The target is a class I cytochrome c from Saprospiraceae. The site is mostly loop, where acidic and hydrophobic side chains sit together, with contributions from a helix and a strand.

Target sequence: MRPIFLLSFLLLGLFACEQPNAYGDGAMLYEKHCANCHGDQGEGLEELIPPLAQADALMQAGTAAACWVRYGLHGPILVNGQEFDNEMPENKALSAVEITNVLNYVRNSWGNKGEFLQLDQVQEQLLNCQK

The starting binder is an antibody Fv: VH: QVQLVQSGAEVKKPGSSVKVSCKASGYTFTSYLIHWVRQAPGQGLEWIGYIFLFLDKIEYNQKFKDKATITADESTNTAYMELSSLRSEDTAVYYCARRDGDKAYWGQGTLVTVSS VL: DIQMTQSPSTLSASVGDRVTITCSASSSVSSLHWYQQKPGKAPKLLIYTISNLASGVPARFSGSGSGTEFTLTISSLQPDDFATYYCHQPVYNPHTFGQGTKVEVK

Predicted complex (target, then binder):
Amino acid sequence: MRPIFLLSFLLLGLFACEQPNAYGDGAMLYEKHCANCHGDQGEGLEELIPPLAQADALMQAGTAAACWVRYGLHGPILVNGQEFDNEMPENKALSAVEITNVLNYVRNSWGNKGEFLQLDQVQEQLLNCQK
Amino acid sequence: QVQLVQSGAEVKKPGSSVKVSCKASGYTFTSYLIHWVRQAPGQGLEWIGYIFLFLDKIEYNQKFKDKATITADESTNTAYMELSSLRSEDTAVYYCARRDGDKAYWGQGTLVTVSS
Amino acid sequence: DIQMTQSPSTLSASVGDRVTITCSASSSVSSLHWYQQKPGKAPKLLIYTISNLASGVPARFSGSGSGTEFTLTISSLQPDDFATYYCHQPVYNPHTFGQGTKVEVK
């Protein structure tokens, strides 16, 4: 009785009692602002738009990726050994909170396993971007 | 399922033009590149350019910049390539194509024959 | 322009043979695709981004290389593999293809 109840309730309870969806707003922001270029699964697009799924450049950048979101990316970047040299446009519409949420979403989606970026770290980074 | 269906074969005289169509279905048309590639009889493949509607981006091989005009109609999910000032050297099968990670999709090809 | 030179241009082989096709780029490229084409048909993607098998492609096909030198290998040639093979660099404008390698029956 106890083991069956515990196993059954733990599976359902863990699913129902999961922490607040820290990536929920990020997923919606991704679909609205990013997915049209980077794909619904972060797969990128040919040799034009780099992947975000299991992307070494994204995961190594940490908070520095916030600068790419805010100010764009203009010049070559190496992603998983492949060069991409196309413009990523700036996104003036996203706040520091929204950038943090979408970065935490992509850094923890599609096989990525990244440490949670804190808002104050992202805000500090955004003050120091190389435009 | 993803499909690219091209317009039929054309026979043209030198100096004229032709517009090849590539109707796409089974996916969000604006979200992927449509490439144009040609193959002269018995010859290899030659990249002409692409269109990517989401970013309003068109790229051309410099060789074809004064020969080919790539356009698209989002309302009909159709890409077009117009070839101008046709010469006998322009006789080829013209393909539209798109790639999606581990898959590539090609139209069936459109034979354009330029003869007097 | 980056020239893609394939070797050999024509290859005669028997079923069961190990077939190796090379592709040499005039400058370094970070990505390269391999296509198979049969007469009257559109090209078919075999290998994307140097070494990744395309969807539905048998495991006897493999790709390798980096920089300027790339290789397509068929470990044990099958009857379906008699075709023309093209390498393709998609990185720099103009995107360029090799001249092709025809694999034909010995």
């Amino acid at each position: 009785m106890r083991p069956i109840f515990l196993l059954s309730f733990l599976l359902l309870g863990l699913f129902a009692c999961e922490q607040p969806n820290a990536y929920g707003d990020g997923a919606m922001l991704y679909e609205k602002h990013c997915a049209n270029c980077h794909g619904d699964q972060g797969e990128g697009l040919e040799e034009l738009i780099p992947p975000l799924a299991q992307a070494d450049a994204l995961m190594q950048a940490g908070t520095a990726a916030a600068c790419w979101v805010r100010y764009g990316l203009h010049g070559p970047i190496l992603v998983n050994g492949q060069e991409f040299d196309n413009e990523m446009p700036e996104n003036k519409a996203l706040s520091a909170v929204e950038i943090t949420n979408v970065l935490n979403y992509v850094r923890n989606s599609w096989g990525n396993k990244g440490e949670f970026l804190q808002l104050d770290q992202v805000q500090e980074q955004l003050l120091n971007c190389q435009k | 399922q993803v499909q690219l269906v091209q317009s039929g074969a054309e026979v043209k005289k030198p100096g004229s033009s032709v517009k090849v169509s590539c109707k796409a279905s089974g996916y969000t048309f604006t979200s992927y590149l449509i490439h144009w590639v040609r193959q002269a009889p018995g010859q290899g493949l030659e990249w002409i350019g692409y269109i990517f509607l989401f970013l309003d981006k068109i790229e051309y091989n410099q060789k074809f910049k004064d020969k080919a005009t790539i356009t698209a109609d989002e309302s009909t999910n159709t890409a077009y390539m117009e070839l101008s000032s046709l010469r006998s050297e322009d006789t080829a099968v013209y393909y539209c194509a798109r790639r999606d990670g581990d898959k590539a999709y090609w139209g069936q090809g459109t034979l354009v024959t330029v003869s007097s | 322009d980056i020239q893609m030179t394939q070797s050999p241009s024509t290859l005669s082989a028997s079923v069961g043979d190990r077939v190796t096709i090379t592709c040499s780029a005039s400058s370094s490229v970070s990505s390269l695709h391999w296509y198979q084409q049969k007469p009257g048909k559109a090209p078919k993607l075999l290998i994307y981004t140097i070494s990744n098998l395309a969807s539905g492609v048998p495991a006897r096909f493999s790709g390798s290389g980096s920089g300027t030198e790339f290789t397509l290998t068929i470990s044990s040639l099958q009857p379906d593999d008699f075709a023309t093979y093209y390498c393709h660099q998609p990185v720099y404008n103009p995107h360029t293809f090799g001249q092709g390698t025809k694999v034909e029956v010995k």

Numbering runs sequentially along each chain. All structures and changes in binding described here come from computation, not from experiment.

In the starting model, heavy-chain hydrophobic residues cover target Leu45, Leu48 and Ile49 in the loop and Asn36 and Cys37 in the helix. Polar side chains meet target Glu46 and Glu47, and the light chain reaches target Gln82 and Glu83 on the strand. Each step modifies the baseline, meaning the best design so far.

## Step 1: Heavy-chain H35N

Heavy-chain His35, in CDR-H1, rests against target Glu46 and hydrogen-bonds to it. With asparagine there, the design is predicted to bind far more weakly, and the baseline stays. No reliable bound structure emerges. Asparagine can also form hydrogen bonds, but it may lack the reach and packing surface of the imidazole ring.

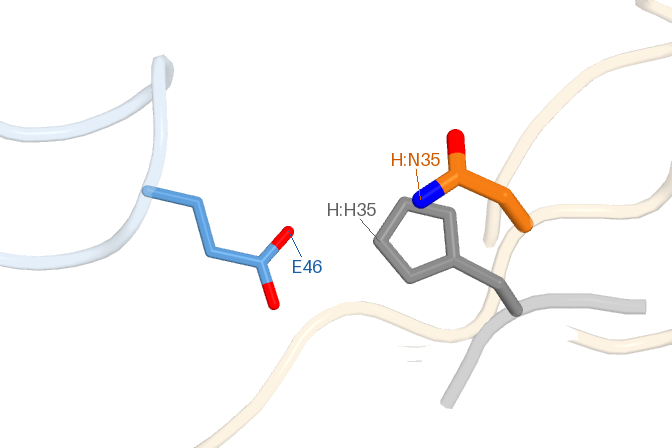
Heavy-chain H35N beside target Glu46, with the old side chain in gray, the new in orange and the target in blue. Only one of the repeated predictions is pictured each time, with dashes for its possible hydrogen bonds; the description keeps to bonds found in a majority of the models.

## Step 2: Heavy-chain S31M

Heavy-chain Ser31, also in CDR-H1, only grazes target Asn36 and Leu45. The methionine variant is predicted to bind more weakly and is set aside. Met31 lies against target Asn36, but packing is lost between heavy-chain His35 and target Glu46, and between heavy-chain Lys57 and target Leu48. The local gain seems to unsettle the wider fit.

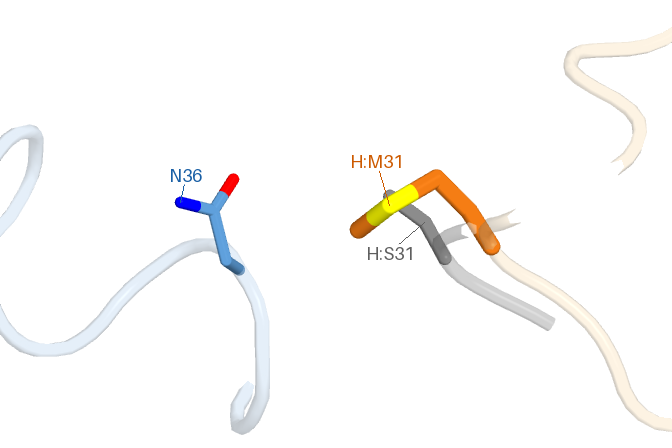
Heavy-chain S31M beside target Asn36.

## Step 3: Heavy-chain R99A + light-chain S31I

Heavy-chain Arg99, in CDR-H3, meets target Glu46 through packing and a backbone hydrogen bond, and forms a salt bridge with Glu47. Light-chain Ser31 hydrogen-bonds to that same Glu47 and contacts target Gln82.

This variant is predicted to bind much more weakly, so neither substitution is kept. Its position on the target is uncertain. Both substitutions take polar partners away from a carboxylate, which is probably costly, though their effects cannot be separated.

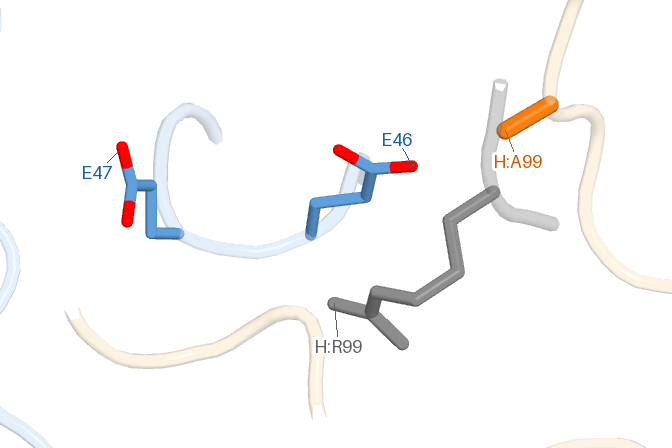
Heavy-chain R99A with target Glu46 and Glu47.

## Step 4: Heavy-chain L55I + light-chain S30G

Heavy-chain Leu55 sits against target Cys37. Light-chain Ser30 contacts target Gln82 and hydrogen-bonds to the backbone of Glu83. Together the substitutions give a design predicted to bind more weakly, and it is dropped.

Ile55 and Gly30 merely brush target Cys37 and Gln82, respectively, and the hydrogen bond is gone. Heavy-chain His35 and Lys57 also lose their packing. Isoleucine's branching nearer the backbone, the missing serine hydroxyl, or both may be responsible.

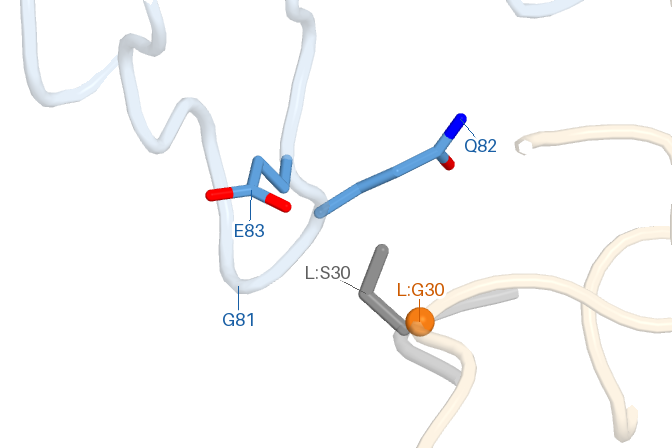
Light-chain S30G with target Gly81, Gln82 and Glu83.

## Step 5: Heavy-chain Y50I + F52I

In CDR-H2, heavy-chain Tyr50 has only marginal contact with target Leu48, whereas Phe52 covers target Leu45, Leu48 and Ile49. The double variant is predicted to bind far more weakly and is discarded. The model cannot place it with confidence. Isoleucine is hydrophobic too, so this patch may need the breadth of an aromatic ring.

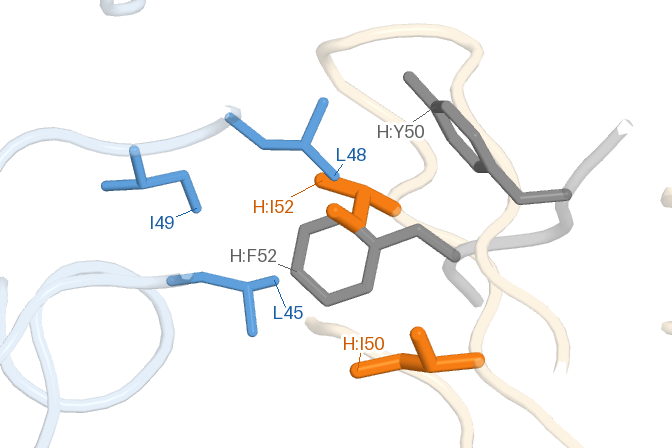
Heavy-chain Y50I + F52I with target Leu45, Leu48 and Ile49.

## Step 6: Heavy-chain L33E + Y50L + F54I

Heavy-chain Leu33 nestles among target Leu45, Glu46 and Leu48. Heavy-chain Tyr50 skims target Leu48, and heavy-chain Phe54 covers target Asn36 and Cys37. The baseline stands, as this combination is predicted to bind much more weakly.

There is no dependable complex to inspect. A new carboxylate beside target Glu46 and two leucines is a plausible liability, but two aromatic rings disappear at the same time.

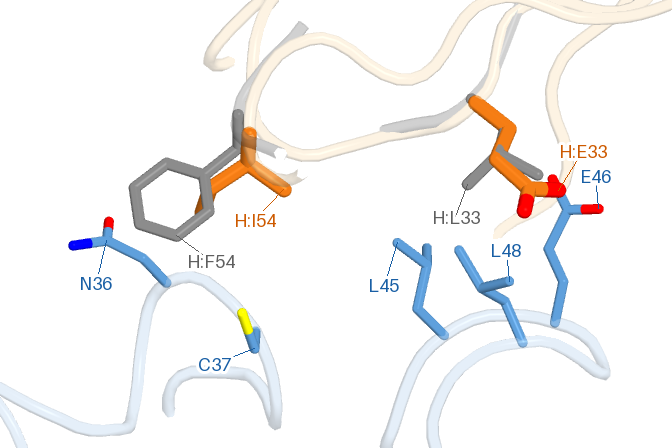
Heavy-chain L33E + F54I, laid onto the earlier design's pose, with target Asn36, Cys37, Leu45, Glu46 and Leu48.

## Step 7: Heavy-chain S31N + light-chain P90A

Heavy-chain Ser31 scarcely reaches target Asn36 and Leu45, while light-chain Pro90, in CDR-L3, presses against target Glu47. The new design is predicted to bind more tightly and becomes the baseline.

Heavy-chain Asn31 hydrogen-bonds to target Asn36, and light-chain Ala90 makes little contact with target Glu47. Heavy-chain Arg99 trades its backbone hydrogen bond to target Glu46 for a salt bridge, so it now pairs with both glutamates. The amide pairing, extra room around the charges, or both could explain the gain.

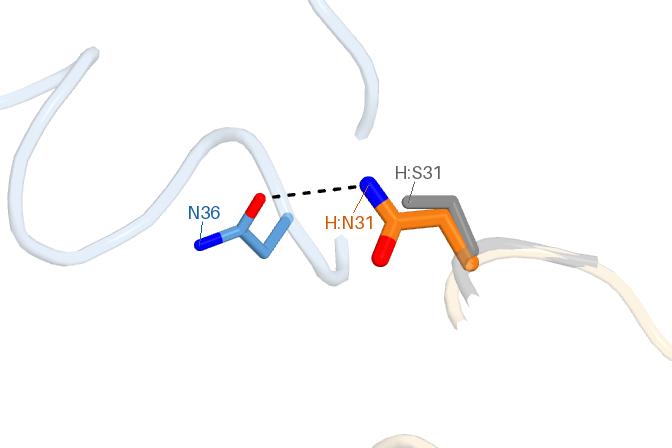
Heavy-chain S31N beside target Asn36.

## Step 8: Heavy-chain R99S + light-chain T49S

Heavy-chain Arg99 bridges target Glu46 and Glu47, while light-chain Thr49, in CDR-L2, lies at the fringe of target Gln82. With serine at both positions, the Fv is predicted to bind far more weakly and is not kept. Its bound arrangement is unresolved. Losing the arginine's charge is the likelier cause, consistent with step 3, although neither step changes it alone.

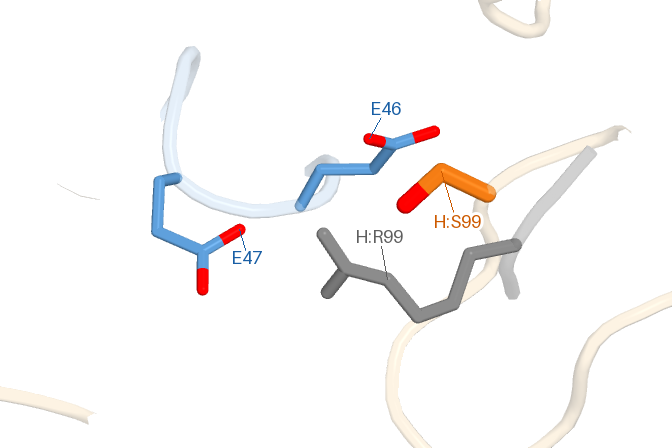
Heavy-chain R99S, laid onto the earlier design's pose, with target Glu46 and Glu47.

## Step 9: Heavy-chain F52D + R99S

Heavy-chain Phe52 lies over target Leu45, Leu48 and Ile49, and heavy-chain Arg99 pairs with the loop's glutamates. Predicted to bind much more weakly, this variant leaves the baseline unchanged. The model finds no convincing placement. Aspartate would bring charge against a nonpolar patch while serine removes the salt bridges, so the fit probably suffers in both places.

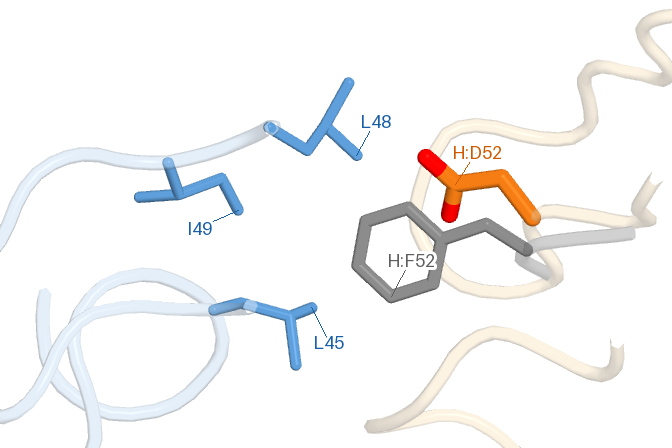
Heavy-chain F52D, laid onto the earlier design's pose, with target Leu45, Leu48 and Ile49.

## Step 10: Light-chain S31N

Light-chain Ser31, in CDR-L1, hydrogen-bonds to target Glu47 and leans on Gln82. The asparagine variant is predicted to bind more tightly, and the substitution is carried forward.

Light-chain Asn31 packs against both target residues and hydrogen-bonds to each. As the only substitution, it earns the credit. Its longer side chain, with separate donor and acceptor groups, appears well suited to spanning the target's loop and strand.

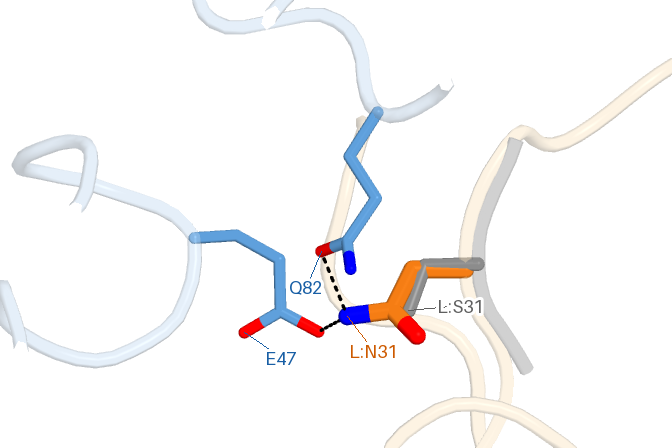
Light-chain S31N with target Glu47 and Gln82.

## Step 11: Heavy-chain F52Y + light-chain T49D + Y92K

Heavy-chain Phe52 covers the target's hydrophobic patch, light-chain Thr49 grazes target Gln82, and light-chain Tyr92 hydrogen-bonds to target Glu83. This design is predicted to bind more tightly, so all three substitutions enter the baseline.

Heavy-chain Tyr52 keeps the contacts with target Leu45, Leu48 and Ile49, and light-chain Lys92 forms a salt bridge with target Glu83. Light-chain Asp49, however, puts a negative charge near target Glu47. The salt bridge may outweigh that repulsion; a favorable combination does not show that every member helps.

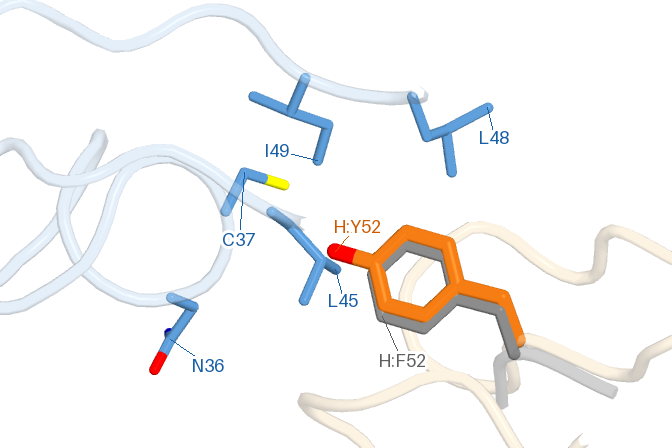
Heavy-chain F52Y with target Asn36, Cys37, Leu45, Leu48 and Ile49.

## Step 12: Heavy-chain N31Q + L33F + light-chain S30K

Heavy-chain Asn31 hydrogen-bonds to target Asn36, and heavy-chain Leu33 contacts target Leu45 and Glu46. Light-chain Ser30 holds the target strand at Gln82 and Glu83. The variant is predicted to bind far more weakly and is rejected. Its contacts cannot be assigned reliably, but all three side chains grow, making crowding a reasonable guess.

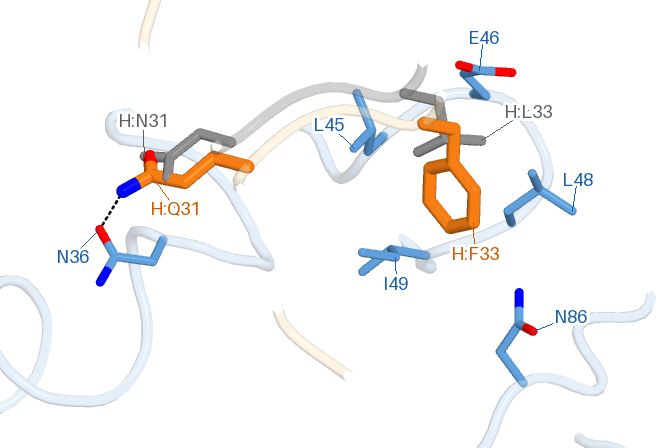
Heavy-chain N31Q + L33F with target Asn36, Leu45, Glu46, Leu48, Ile49 and Asn86.

## Step 13: Heavy-chain N31Y + light-chain S30K + H33K

Each replaced residue makes a hydrogen bond: heavy-chain Asn31 to target Asn36, light-chain Ser30 to the backbone of target Glu83, and light-chain His33 to target Glu47. The result is predicted to bind much more weakly, and the baseline holds.

No trustworthy pose is obtained. Lysines might seem suited to an acidic site, but their charge may not make up for disturbing short, well-placed hydrogen bonds. The bulky tyrosine could also interfere.

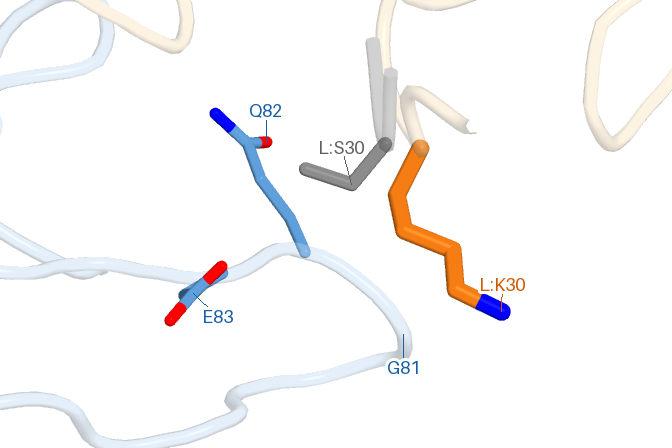
Light-chain S30K, laid onto the earlier design's pose, with target Gly81, Gln82 and Glu83.

## Step 14: Heavy-chain N31K + L33F + Y50H

On the heavy chain, Asn31 hydrogen-bonds to target Asn36, Leu33 contacts target Leu45 and Glu46, and Tyr50 just reaches target Leu48. These substitutions are dropped because the design is predicted to bind far more weakly.

Lys31 touches target Asn36 without the hydrogen bond, Phe33 covers target Leu45, Leu48 and Ile49, and His50 meets target Leu48. Heavy-chain Tyr52 loses both leucines and picks up target Cys37, while heavy-chain Leu55 gains target Pro89. The new phenylalanine may displace Tyr52, with the added contacts failing to repay the loss.

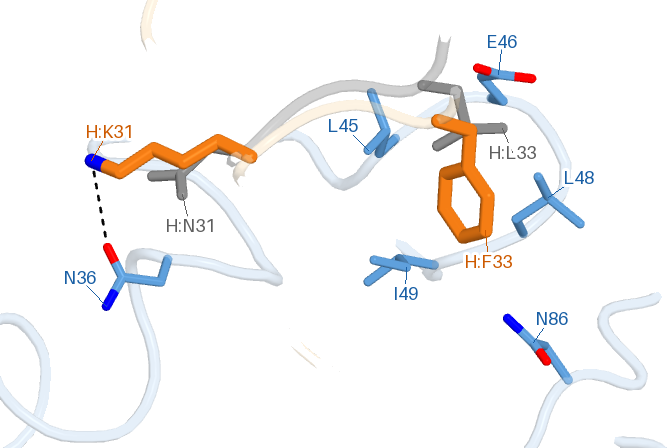
Heavy-chain N31K + L33F with target Asn36, Leu45, Glu46, Leu48, Ile49 and Asn86.

## Step 15: Light-chain A90P

Light-chain Ala90 has only slight contact with target Glu47. With the original proline restored, the design is predicted to bind more weakly, so alanine stays.

Proline again packs against target Glu47, but heavy-chain Arg99 loses its salt bridge to target Glu46. This reversal isolates one part of step 7 and suggests that alanine helps indirectly, by letting the arginine engage both glutamates.

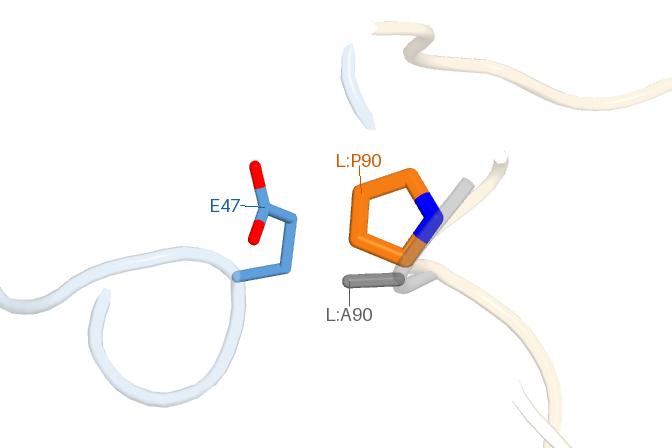
Light-chain A90P beside target Glu47.

## Step 16: Heavy-chain Y32L

Heavy-chain Tyr32 rests on target Leu45. Leucine gives a design predicted to bind more weakly, and tyrosine is retained.

Leu32 makes no lasting target contact, and neighboring heavy-chain Asn31 loses its hold on target Asn36. Gains elsewhere, including a hydrogen bond from heavy-chain Lys57 to target Asn86, apparently do not compensate. The ring probably helps position CDR-H1 as well as covering the target leucine.

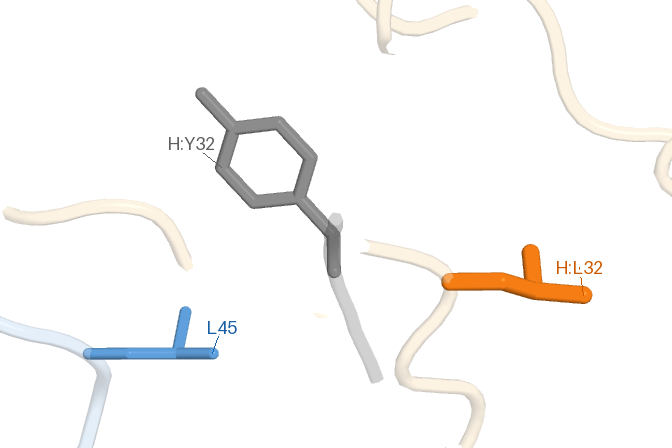
Heavy-chain Y32L beside target Leu45.

## The resulting design and what the target favors

The best design overall is the baseline from step 11: VH: QVQLVQSGAEVKKPGSSVKVSCKASGYTFTNYLIHWVRQAPGQGLEWIGYIYLFLDKIEYNQKFKDKATITADESTNTAYMELSSLRSEDTAVYYCARRDGDKAYWGQGTLVTVSS VL: DIQMTQSPSTLSASVGDRVTITCSASSSVSNLHWYQQKPGKAPKLLIYDISNLASGVPARFSGSGSGTEFTLTISSLQPDDFATYYCHQAVKNPHTFGQGTKVEVK

It carries heavy-chain S31N + F52Y and light-chain S31N + T49D + P90A + Y92K. It is predicted to bind far more tightly than the starting Fv, and its interface is modelled with confidence.

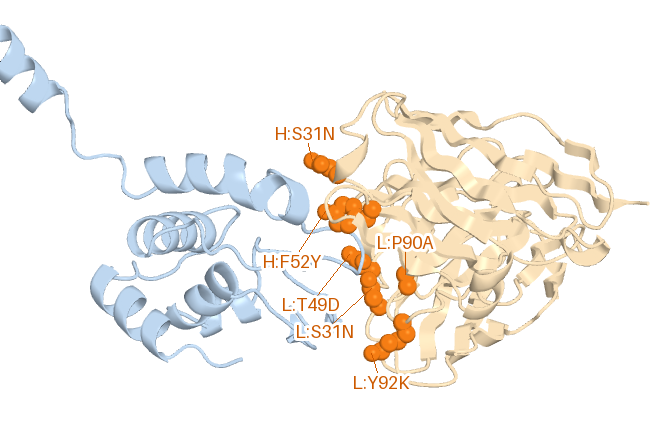
The final complex, with the target in pale blue, the binder in pale orange and side chains that differ from the start as orange spheres.

The predictions favor positive and polar partners around target Glu46 and Glu47: heavy-chain Arg99 and His35, with light-chain His33 and Asn31, the last also reaching target Gln82. Alanine at light-chain position 90 appears to support this network better than proline.

Over target Leu45, Leu48 and Ile49, they favor aromatic rings at heavy-chain positions 32 and 52 and leucine at 33, with heavy-chain Phe54 and Leu55 covering target Cys37. At the edges, they favor heavy-chain Asn31 for target Asn36, and light-chain Ser30 and Lys92 for the backbone and carboxylate of target Glu83. Many of these preferences rest on combined substitutions.

The changes to avoid, on these predictions, are stripping the glutamates of their partners, placing acids against the hydrophobic patch, and adding bulk where a smaller side chain already fits.